Nanobody mutations against the Pvc16 N-terminal domain-containing protein

Target, Pvc16 N-terminal domain-containing protein: MKTAIRDCSGSLRALIERELQDDVDLSPYFDPFDPSPDAIGTMIVTLNNPEELAETDHEGVSLWLYLVERDAETLNQPPRRIARDRLLRRPLPLRLHYLVTPQVNHKTREQAGELEQLILGKVLQLFHDEASLSGARLVNTLSGQPLEFFVRLEPLSLEQITRVWEALDRPYQLCVSYEVSVVPIDSAAEAAMIVPVDVSMPETGVARALEDA

Starting nanobody binder, numbered sequentially: QVQLQESGGGLVQAGGSLRLSCAASGRPVSRQNVGWFRQAPGKEREFVATVKGSDGSTVYADFVKGRFTLSRDNAKNMVYLQMNSLKPEDTAVYYCGAGSPYYDDFEPAYINYWGQGTQVTVSS

Structure prediction before any mutation:
């Protein structure tokens, strides 16, 4: 599906928002419907990058898709038979890289840095406790699909993260990077002939090549 | 905690008009983004129009500009969608949706609460 990237991002955004809204310590900041007398719930979770969020008067979390790459691990897997008559409709397997950046106004809030650390800690806790995106966590065109994406915290070096922040033209801020894999982009092409494979068949056999015209 | 109930759907001839109503409970419509979305069979739910809780402004999708008018009655806690010059391609289930007033994105993933939907069918 050409929508898979957009809706993976939307699924992550909605999940992070819900978890921050439901957290007892953070709901006064993220849930506009929190009943607490002092709760205002003005913080958002946005797909805008940290610079775009900073240009608004809003606070919260930037969930920025900053890199898309092909998943090299699936390139070495043997051909798979799809339930269709054709094998040439393999999806493009992607790894998506998201920069998660809390952003709290340091001029107007006491302990803004502590709040940023608490927000980030909750995001880390969320994906430590449940490292996948599937089922009810999927939105839009991904909803109801038998898909599961794995969410992994990436060990980016200071040099790597500095280069990401150079692209933003902003001073470095406390952030983490998550990889989401494997996000498939399906072919729009009509089903084509199955690629012939001449294989030796050991006793318990690997996939046999299908001959086409 | 927020409950939304749509009404006013039905069958109408092309070129006709309908007025959809959304009754909200639990929270004032003036403190939320409350708007209308639609979903045709086999298609994604798509944004139609919203009134923003942050500044009271209205936003319309391009495909309905000039044909639909959104209004809000704070005393009755109601949001209305006046649909004029209806076309067969407007046939869909119409949903009322409410979300945080602090977002400028109105895609369905930003909506926290949905109504049950009301069917609008426009015959040619």
């Amino acid at each position: 599906m050409k929508t898979a990237i957009r809706d993976c991002s939307g699924s992550l955004r909605a999940l992070i928002e819900r978890e921050l809204q439901d957290d007892v310590d953070l709901s006064p900041y993220f849930d506009p419907f929190d009943p607490s007398p002092d709760a205002i719930g003005t913080m958002i979770v946005t797909l805008n990058n940290p610079e775009e969020l900073a240009e608004t008067d809003h606070e919260g979390v930037s969930l920025w898709l900053y890199l898309v790459e092909r998943d090299a691990e699936t390139l070495n897997q043997p051909p798979r038979r799809i339930a269709r008559d054709r094998l040439l409709r393999r999806p493009l397997p992607l790894r998506l890289h998201y920069l998660v950046t809390p952003q709290v106004n340091h001029k107007t809030r006491e302990q803004a840095g502590e709040l940023e650390q608490l927000i980030l800690g909750k995001v880390l806790q969320l994906f430590h406790d449940e490292a996948s995106l599937s089922g009810a966590r999927l939105v839009n065109t991904l909803s109801g699909q038998p898909l599961e994406f794995f969410v992994r915290l990436e060990p980016l070096s200071l040099e790597q993260i500095t280069r990401v922040w150079e692209a933003l033209d902003r001073p470095y801020q406390l952030c983490v990077s998550y990889e989401v894999s494997v996000v498939p982009i399906d072919s729009a092409a009509e089903a084509a002939m199955i690629v012939p494979v001449d294989v030796s068949m050991p006793e318990t056999g690997v996939a046999r090549a299908l001959e086409d015209a | 905690q927020v409950q939304l109930q749509e009404s006013g759907g039905g069958l109408v001839q092309a070129g006709g008009s309908l007025r959809l109503s959304c009754a909200a409970s639990g929270r004032p419509v003036s403190r939320q983004n409350v708007g209308w979305f639609r979903q045709a069979p086999g298609k994604e739910r798509e944004f139609v129009a919203t009134v923003k809780g942050s500044d009271g402004s209205t936003v319309y999708a391009d495909f309905v500009k000039g044909r639909f008018t959104l209004s809000r009655d704070n005393a009755k806690n109601m949001v209305y969608l006046q649909m004029n010059s209806l076309k067969p391609e407007d046939t869909a289930v119409y949903y009322c949706g409410a979300g945080s007033p602090y977002y400028d994105d109105f895609e369905p993933a930003y909506i926290n609460y949905w109504g049950q939907g009301t069917q609008v069918t426009v015959s040619s």

All structures and outcomes here are computed predictions about the interface, with no experiment behind them.

What happens with methionine in place of Tyr110 and asparagine in place of Tyr113, both in the binder's CDR3 loop?

Prediction: The pair is predicted to be damaging relative to the starting design. Tyr110 originally rests against target Arg13, and Tyr113 against target Phe33. The variant cannot be placed reliably, perhaps because flat rings suit those partners better than these replacements do.

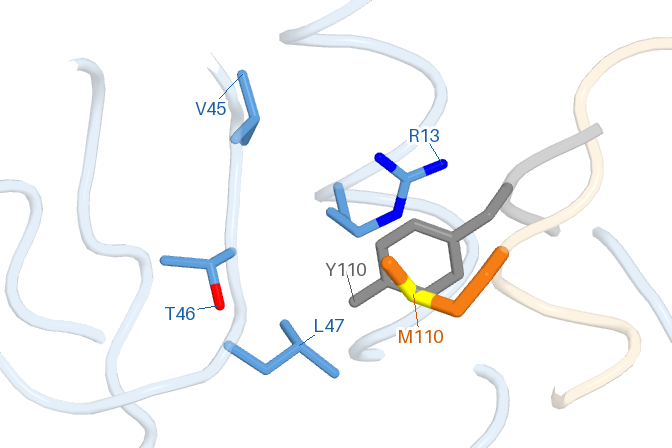
Methionine (orange) in place of Tyr110 (gray), with target Arg13, Val45, Thr46 and Leu47 (blue). Each close-up shows one of several predicted models, with close polar atoms joined by dashes; a bond that most other predictions lack is treated as absent in the text.

What follows from glycine in place of Ser100, tryptophan in place of Tyr102 and histidine in place of Tyr110, all in CDR3?

Prediction: This variant is predicted to be highly damaging, and its binding geometry is uncertain. Beforehand, Ser100 touches target Pro32, while Tyr102 fits against target Pro32, Gly41 and Thr42. Tryptophan may be too bulky there, though any of the mutations could contribute.

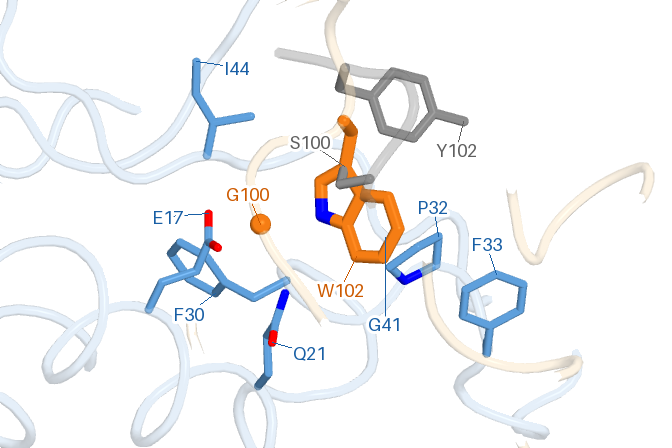
Tryptophan in place of Tyr102 and glycine in place of Ser100, near target Pro32, Phe33 and Gly41.

How does the binder fare with alanine in place of Gly53 in CDR2 and serine in place of Ala109 in CDR3?

Prediction: The mutations are predicted to be advantageous, giving the best design so far. Ser109 keeps alanine's backbone hydrogen bond to target Arg13, and the slightly larger residue also reaches target Val139. Binder Arg27 gains a hydrogen bond to the backbone of target Pro32, and binder Asn112 meets target Phe33. Ala53, like the glycine, makes no lasting contact but may contribute indirectly.

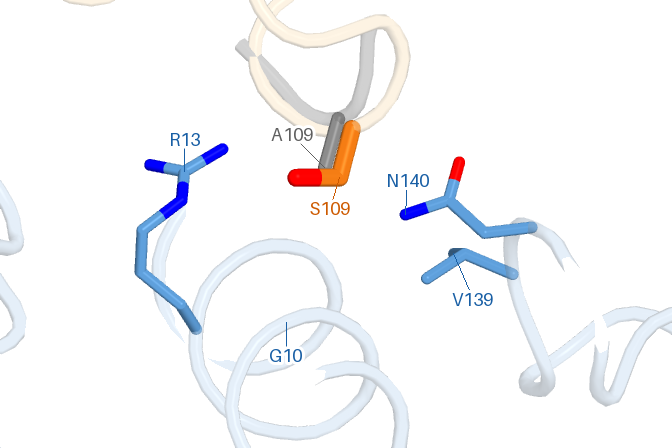
Serine in place of Ala109, with target Gly10, Arg13, Val139 and Asn140.

What about leucine in place of Val29 in CDR1 and isoleucine in place of Thr58 in CDR2?

Prediction: Together they are predicted to be severely damaging, leaving no dependable complex. Neither original residue steadily touches the target, so contacts do not explain the result.

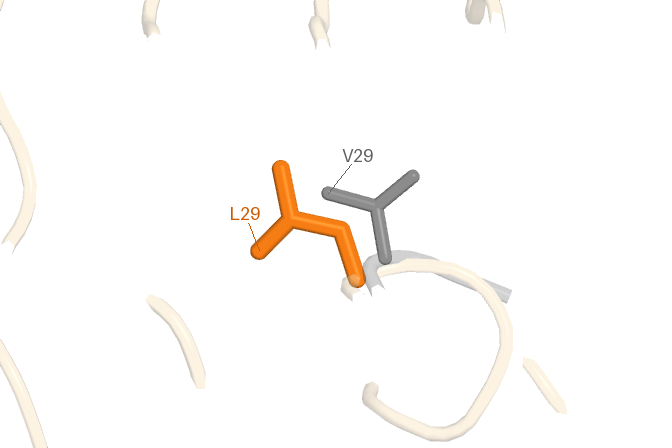
Leucine in place of Val29, overlaid on the earlier design's pose, with no target residue close enough to draw.

What does leucine in place of Tyr113 do alone?

Prediction: It is predicted to be advantageous and is carried forward. Leucine gives up tyrosine's packing against target Phe33. Binder Val2 also loses that ring, Arg27 its bond to target Pro32, and Tyr102 its packing against target His58. These losses leave the improvement unexplained.

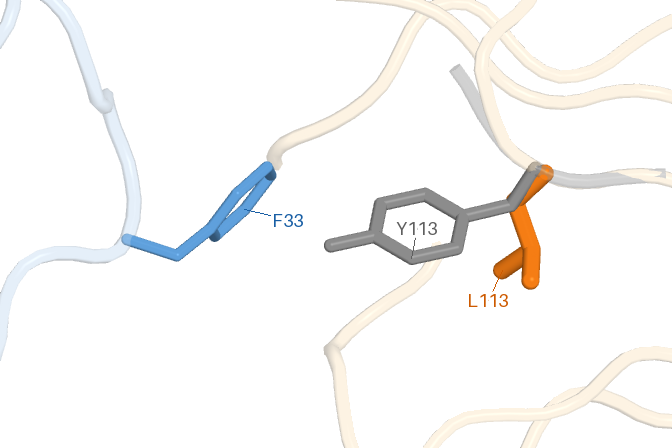
Leucine in place of Tyr113, beside target Phe33.

What comes of serine in place of Pro28 in CDR1 with tyrosine in place of Leu113?

Prediction: The combination is predicted to be highly damaging. Neither outgoing residue holds a steady contact, and the modelled complex is too uncertain to reveal a cause.

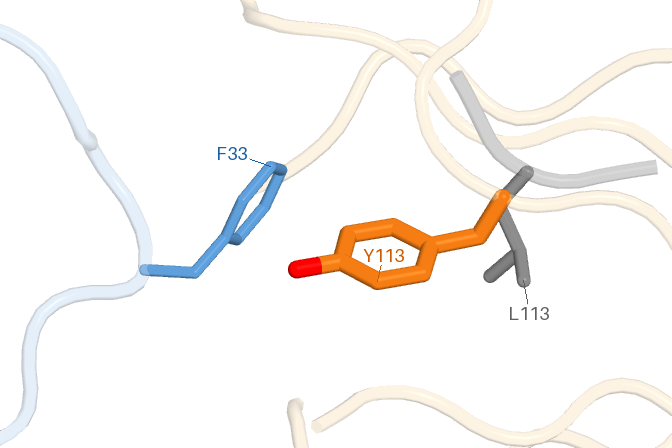
Tyrosine in place of Leu113, beside target Phe33.

How do methionine in place of Val34 in CDR1 and alanine in place of Pro108 in CDR3 affect the design?

Prediction: They are predicted to be damaging. Before and after, position 34 has no stable contact and position 108 only grazes target Asn140. Binder Ser109 gains contact with target Gly10, while binder Glu107 hydrogen-bonds to target Asn140 but approaches target Asp7. Repulsion between those acids, or methionine's bulk within the nanobody, may outweigh the gains.

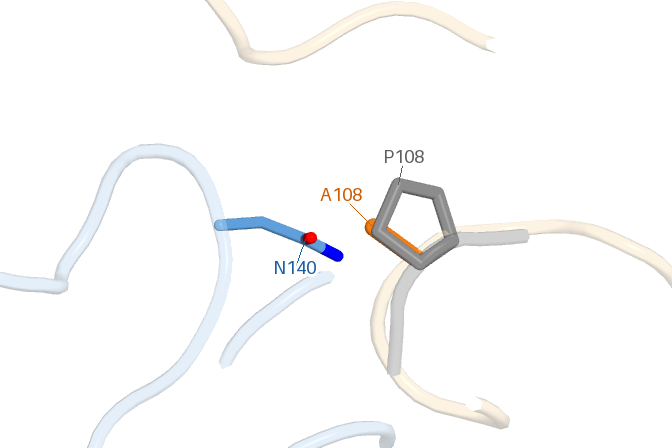
Alanine in place of Pro108, beside target Asn140.

What if CDR3 carries arginine in place of Tyr102, tyrosine in place of Pro108 and alanine in place of Ser109?

Prediction: The set is predicted to be severely damaging, with no convincing placement on the target. It alters residues that lie against target Pro32, Gly41, Thr42 and Val139. Flexible, charged arginine may substitute poorly for the ring at 102, but its effect is not isolated.

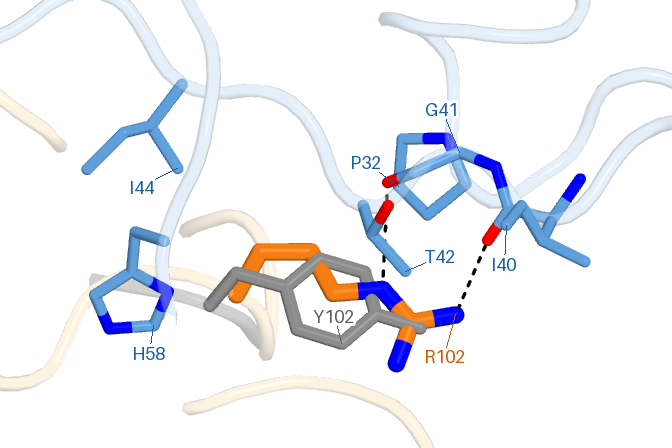
Arginine in place of Tyr102, near target Pro32, Gly41, Thr42 and His58.

What results from isoleucine in place of Gln32 in CDR1 and tyrosine in place of Leu113?

Prediction: This variant is predicted to be advantageous and becomes the best design so far. Ile32 retains glutamine's contact with target Phe33, which binder Tyr113 and Val2 now rejoin. Binder Arg27 regains its bond to target Pro32, and binder Asn112 hydrogen-bonds to target Gln21. Nonpolar isoleucine plausibly suits the phenyl ring better than an amide does, and tyrosine's value at 113 appears to depend on the accompanying residues.

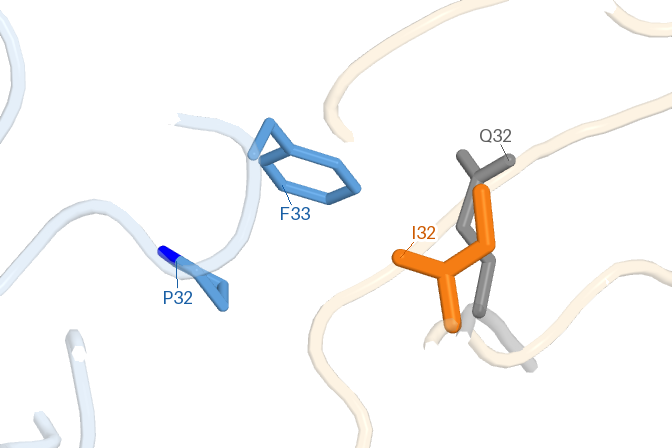
Isoleucine in place of Gln32, with target Pro32 and Phe33.

What is the effect of serine in place of Pro28, with glutamate in place of Asp105 and alanine in place of Pro108 in CDR3?

Prediction: The trio is predicted to be advantageous, and all are kept. Positions 28 and 105 still lack steady contacts, and 108 still only brushes target Asn140, but binder Glu107 gains a hydrogen bond to that asparagine. Both variants introducing Ala108 show this bond, suggesting that removing proline lets the neighboring glutamate adjust. Their opposite outcomes show that the bond alone is not decisive.

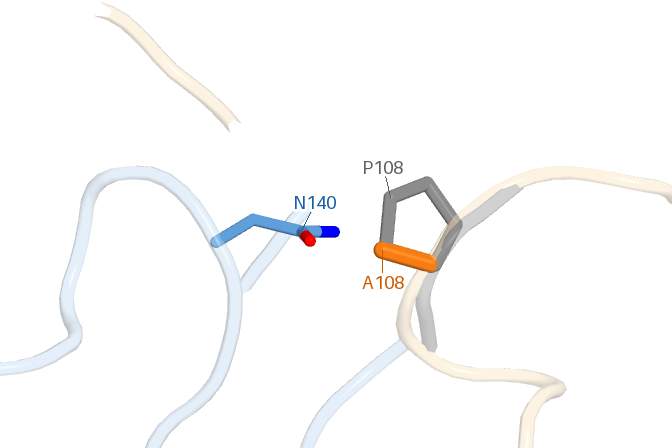
Alanine in place of Pro108, next to target Asn140.

How does the design respond to alanine in place of Tyr110 and lysine in place of Tyr113?

Prediction: These mutations are predicted to be highly damaging, and no reliable arrangement emerges. The rings against target Arg13 and Phe33 are both removed. Since leucine can serve at 113 in an earlier design, losing Tyr110 may matter more, although lysine's charge could also hurt.

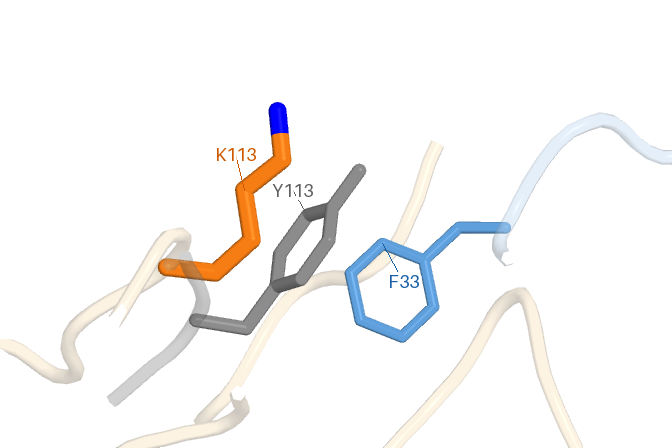
Lysine in place of Tyr113, beside target Phe33.

What happens with tyrosine in place of Ser100 and arginine in place of Tyr102?

Prediction: The pair is predicted to be severely damaging, leaving the binder's position unresolved. Ser100 only skims target Pro32 and Phe33, where a large ring may not fit. Arginine may also disrupt the fit that Tyr102 makes with target Pro32, Gly41, Thr42 and His58.

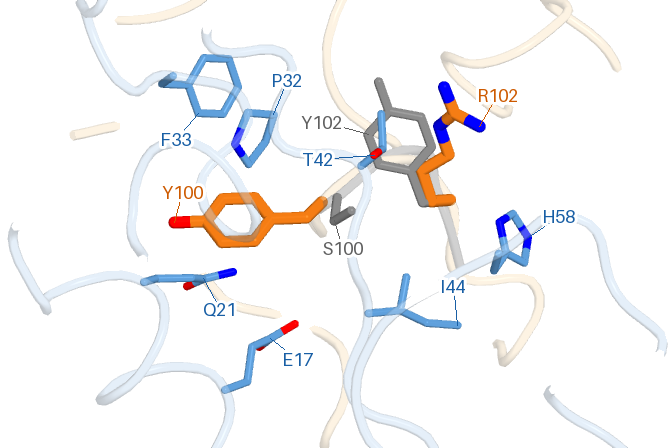
Arginine in place of Tyr102 and tyrosine in place of Ser100, near target Pro32, Phe33, Thr42 and His58.

What does alanine in place of Arg27 in CDR1 do?

Prediction: It is predicted to be tolerated, with essentially no change, and is not adopted. Arg27 hydrogen-bonds to the target backbone at Pro32, Asp34 and Ser36 and leans on target Phe33 and Asp34. Alanine keeps none of this, so those contacts seem to bring little net benefit.

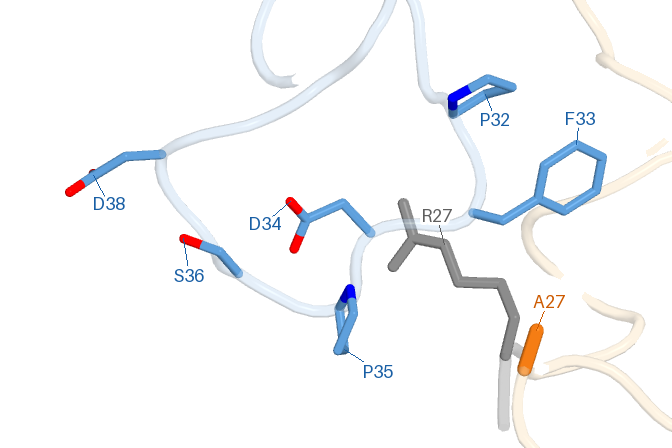
Alanine in place of Arg27, near target Pro32, Phe33, Asp34 and Ser36.

What about tyrosine in place of Arg27, with aspartate in place of Tyr102 and phenylalanine in place of Ile111 in CDR3?

Prediction: This variant is predicted to be highly damaging and yields no trustworthy complex. Ile111 previously bonds through its backbone to target Arg18. Arg27 appears dispensable, so likelier causes are the new rings or a short acid failing to cover the surface beneath Tyr102.

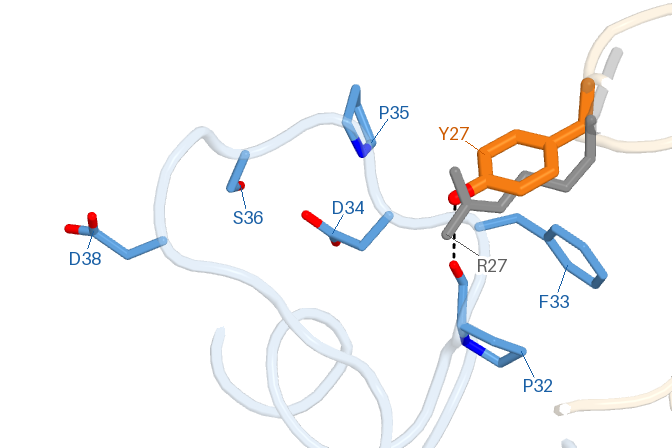
Tyrosine in place of Arg27, near target Pro32, Phe33, Asp34 and Ser36.

What follows from asparagine in place of Tyr102 and leucine in place of Tyr113?

Prediction: Together they are predicted to be severely damaging. Asn102 keeps the contacts with target Thr42 and His58 and hydrogen-bonds to the backbone of target Gly41. However, it and binder Pro101 lose target Pro32, even as binder Ser100 settles against it. Leu113 loses target Phe33, and binder framework Glu44 loses both its salt bridge to target Arg6 and its proximity to like-charged Asp7. New hydrogen bonds, including one from binder Arg27 to target Phe33, apparently cannot compensate.

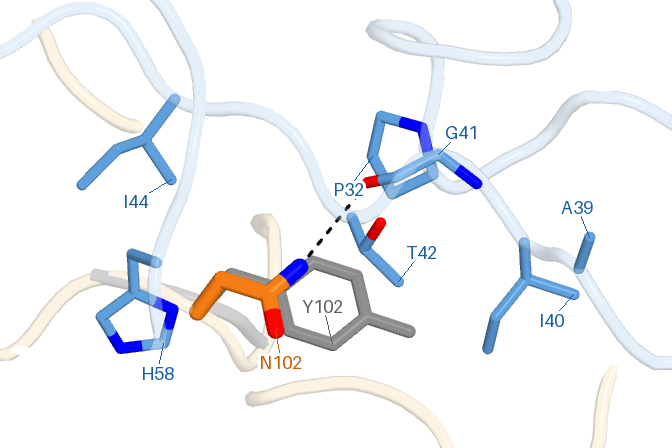
Asparagine in place of Tyr102, near target Pro32, Gly41, Thr42 and His58.

What if the binder has alanine in place of Ser100, tryptophan in place of Tyr102 and phenylalanine in place of Tyr113?

Prediction: Though chemically conservative, the set is predicted to be highly damaging, with no clear binding mode. The original residues sit around target Pro32 and Phe33, where ring shape or hydroxyl groups may matter beyond aromatic character alone.

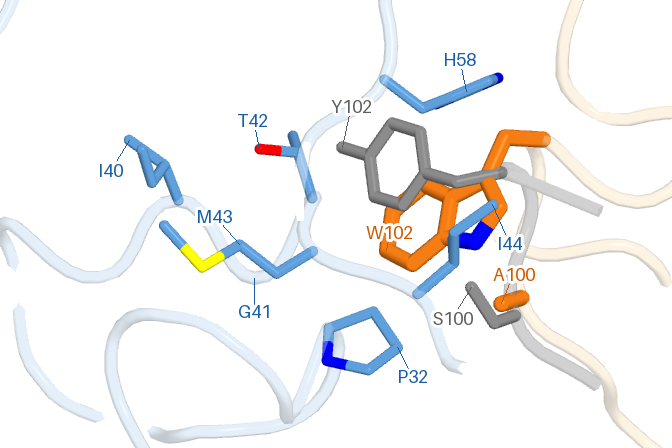
Tryptophan in place of Tyr102 and alanine in place of Ser100, near target Pro32, Gly41, Thr42 and His58.

How does serine in place of Gly99 in CDR3 fare?

Prediction: The mutation is predicted to be tolerated but neutral, so glycine stays. Either residue only grazes target Phe33, suggesting room for a small side chain with little to gain.

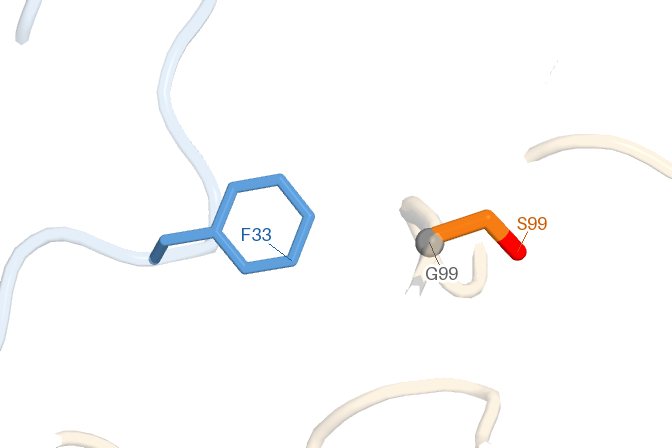
Serine in place of Gly99, beside target Phe33.

What comes of tyrosine in place of Ile32 and threonine in place of Ile111?

Prediction: They are predicted to be damaging. Tyr32 still meets target Phe33, but Thr111 loses the backbone hydrogen bond to target Arg18. Binder Arg27 shifts a hydrogen bond from target Pro32 to Phe33 and stops packing against the latter, while binder Glu44 gains contact with target Asn140. Crowding at 32 or a shifted CDR3 backbone could be responsible.

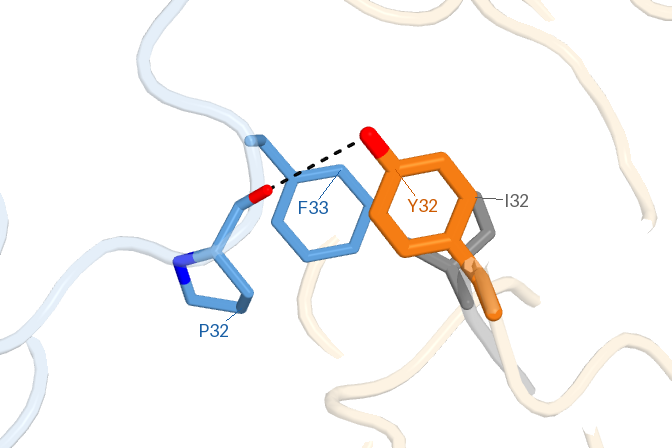
Tyrosine in place of Ile32, with target Pro32 and Phe33.

The best design overall, predicted to be far better than the start, carries the new residues Ser28, Ile32, Ala53, Glu105, Ala108 and Ser109: QVQLQESGGGLVQAGGSLRLSCAASGRSVSRINVGWFRQAPGKEREFVATVKASDGSTVYADFVKGRFTLSRDNAKNMVYLQMNSLKPEDTAVYYCGAGSPYYDEFEASYINYWGQGTQVTVSS

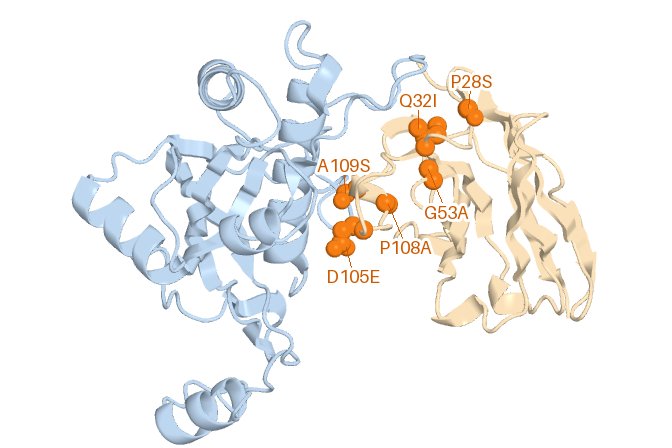
The whole final complex, with the target pale blue, the binder pale orange and side chains that differ from the start as orange spheres.

The predictions favor a binder that covers target Pro32 and Phe33. That means tyrosine at binder position 102, since every variant replacing it fares far worse, though always with other mutations. Around target Phe33, they favor nonpolar Ile32 paired with Tyr113, whereas leucine does better at 113 alongside Gln32. Binder Arg27 appears optional.

They also favor keeping the ring of Tyr110 against target Arg13, small residues at 108 and 109 near target Asn140 and Val139, and Ile111 with its backbone bond to target Arg18, although all these preferences come from combined mutations. Binder Tyr103, hydrogen-bonded to target Arg13, Glu17 and Val45, and acidic Glu44, paired with target Arg6, support the modelled interface but are never varied. The predictions argue against charged, shorter or bulkier replacements at 102, removing the rings at 110 and 113 together, and assuming that residues without target contacts are free to change.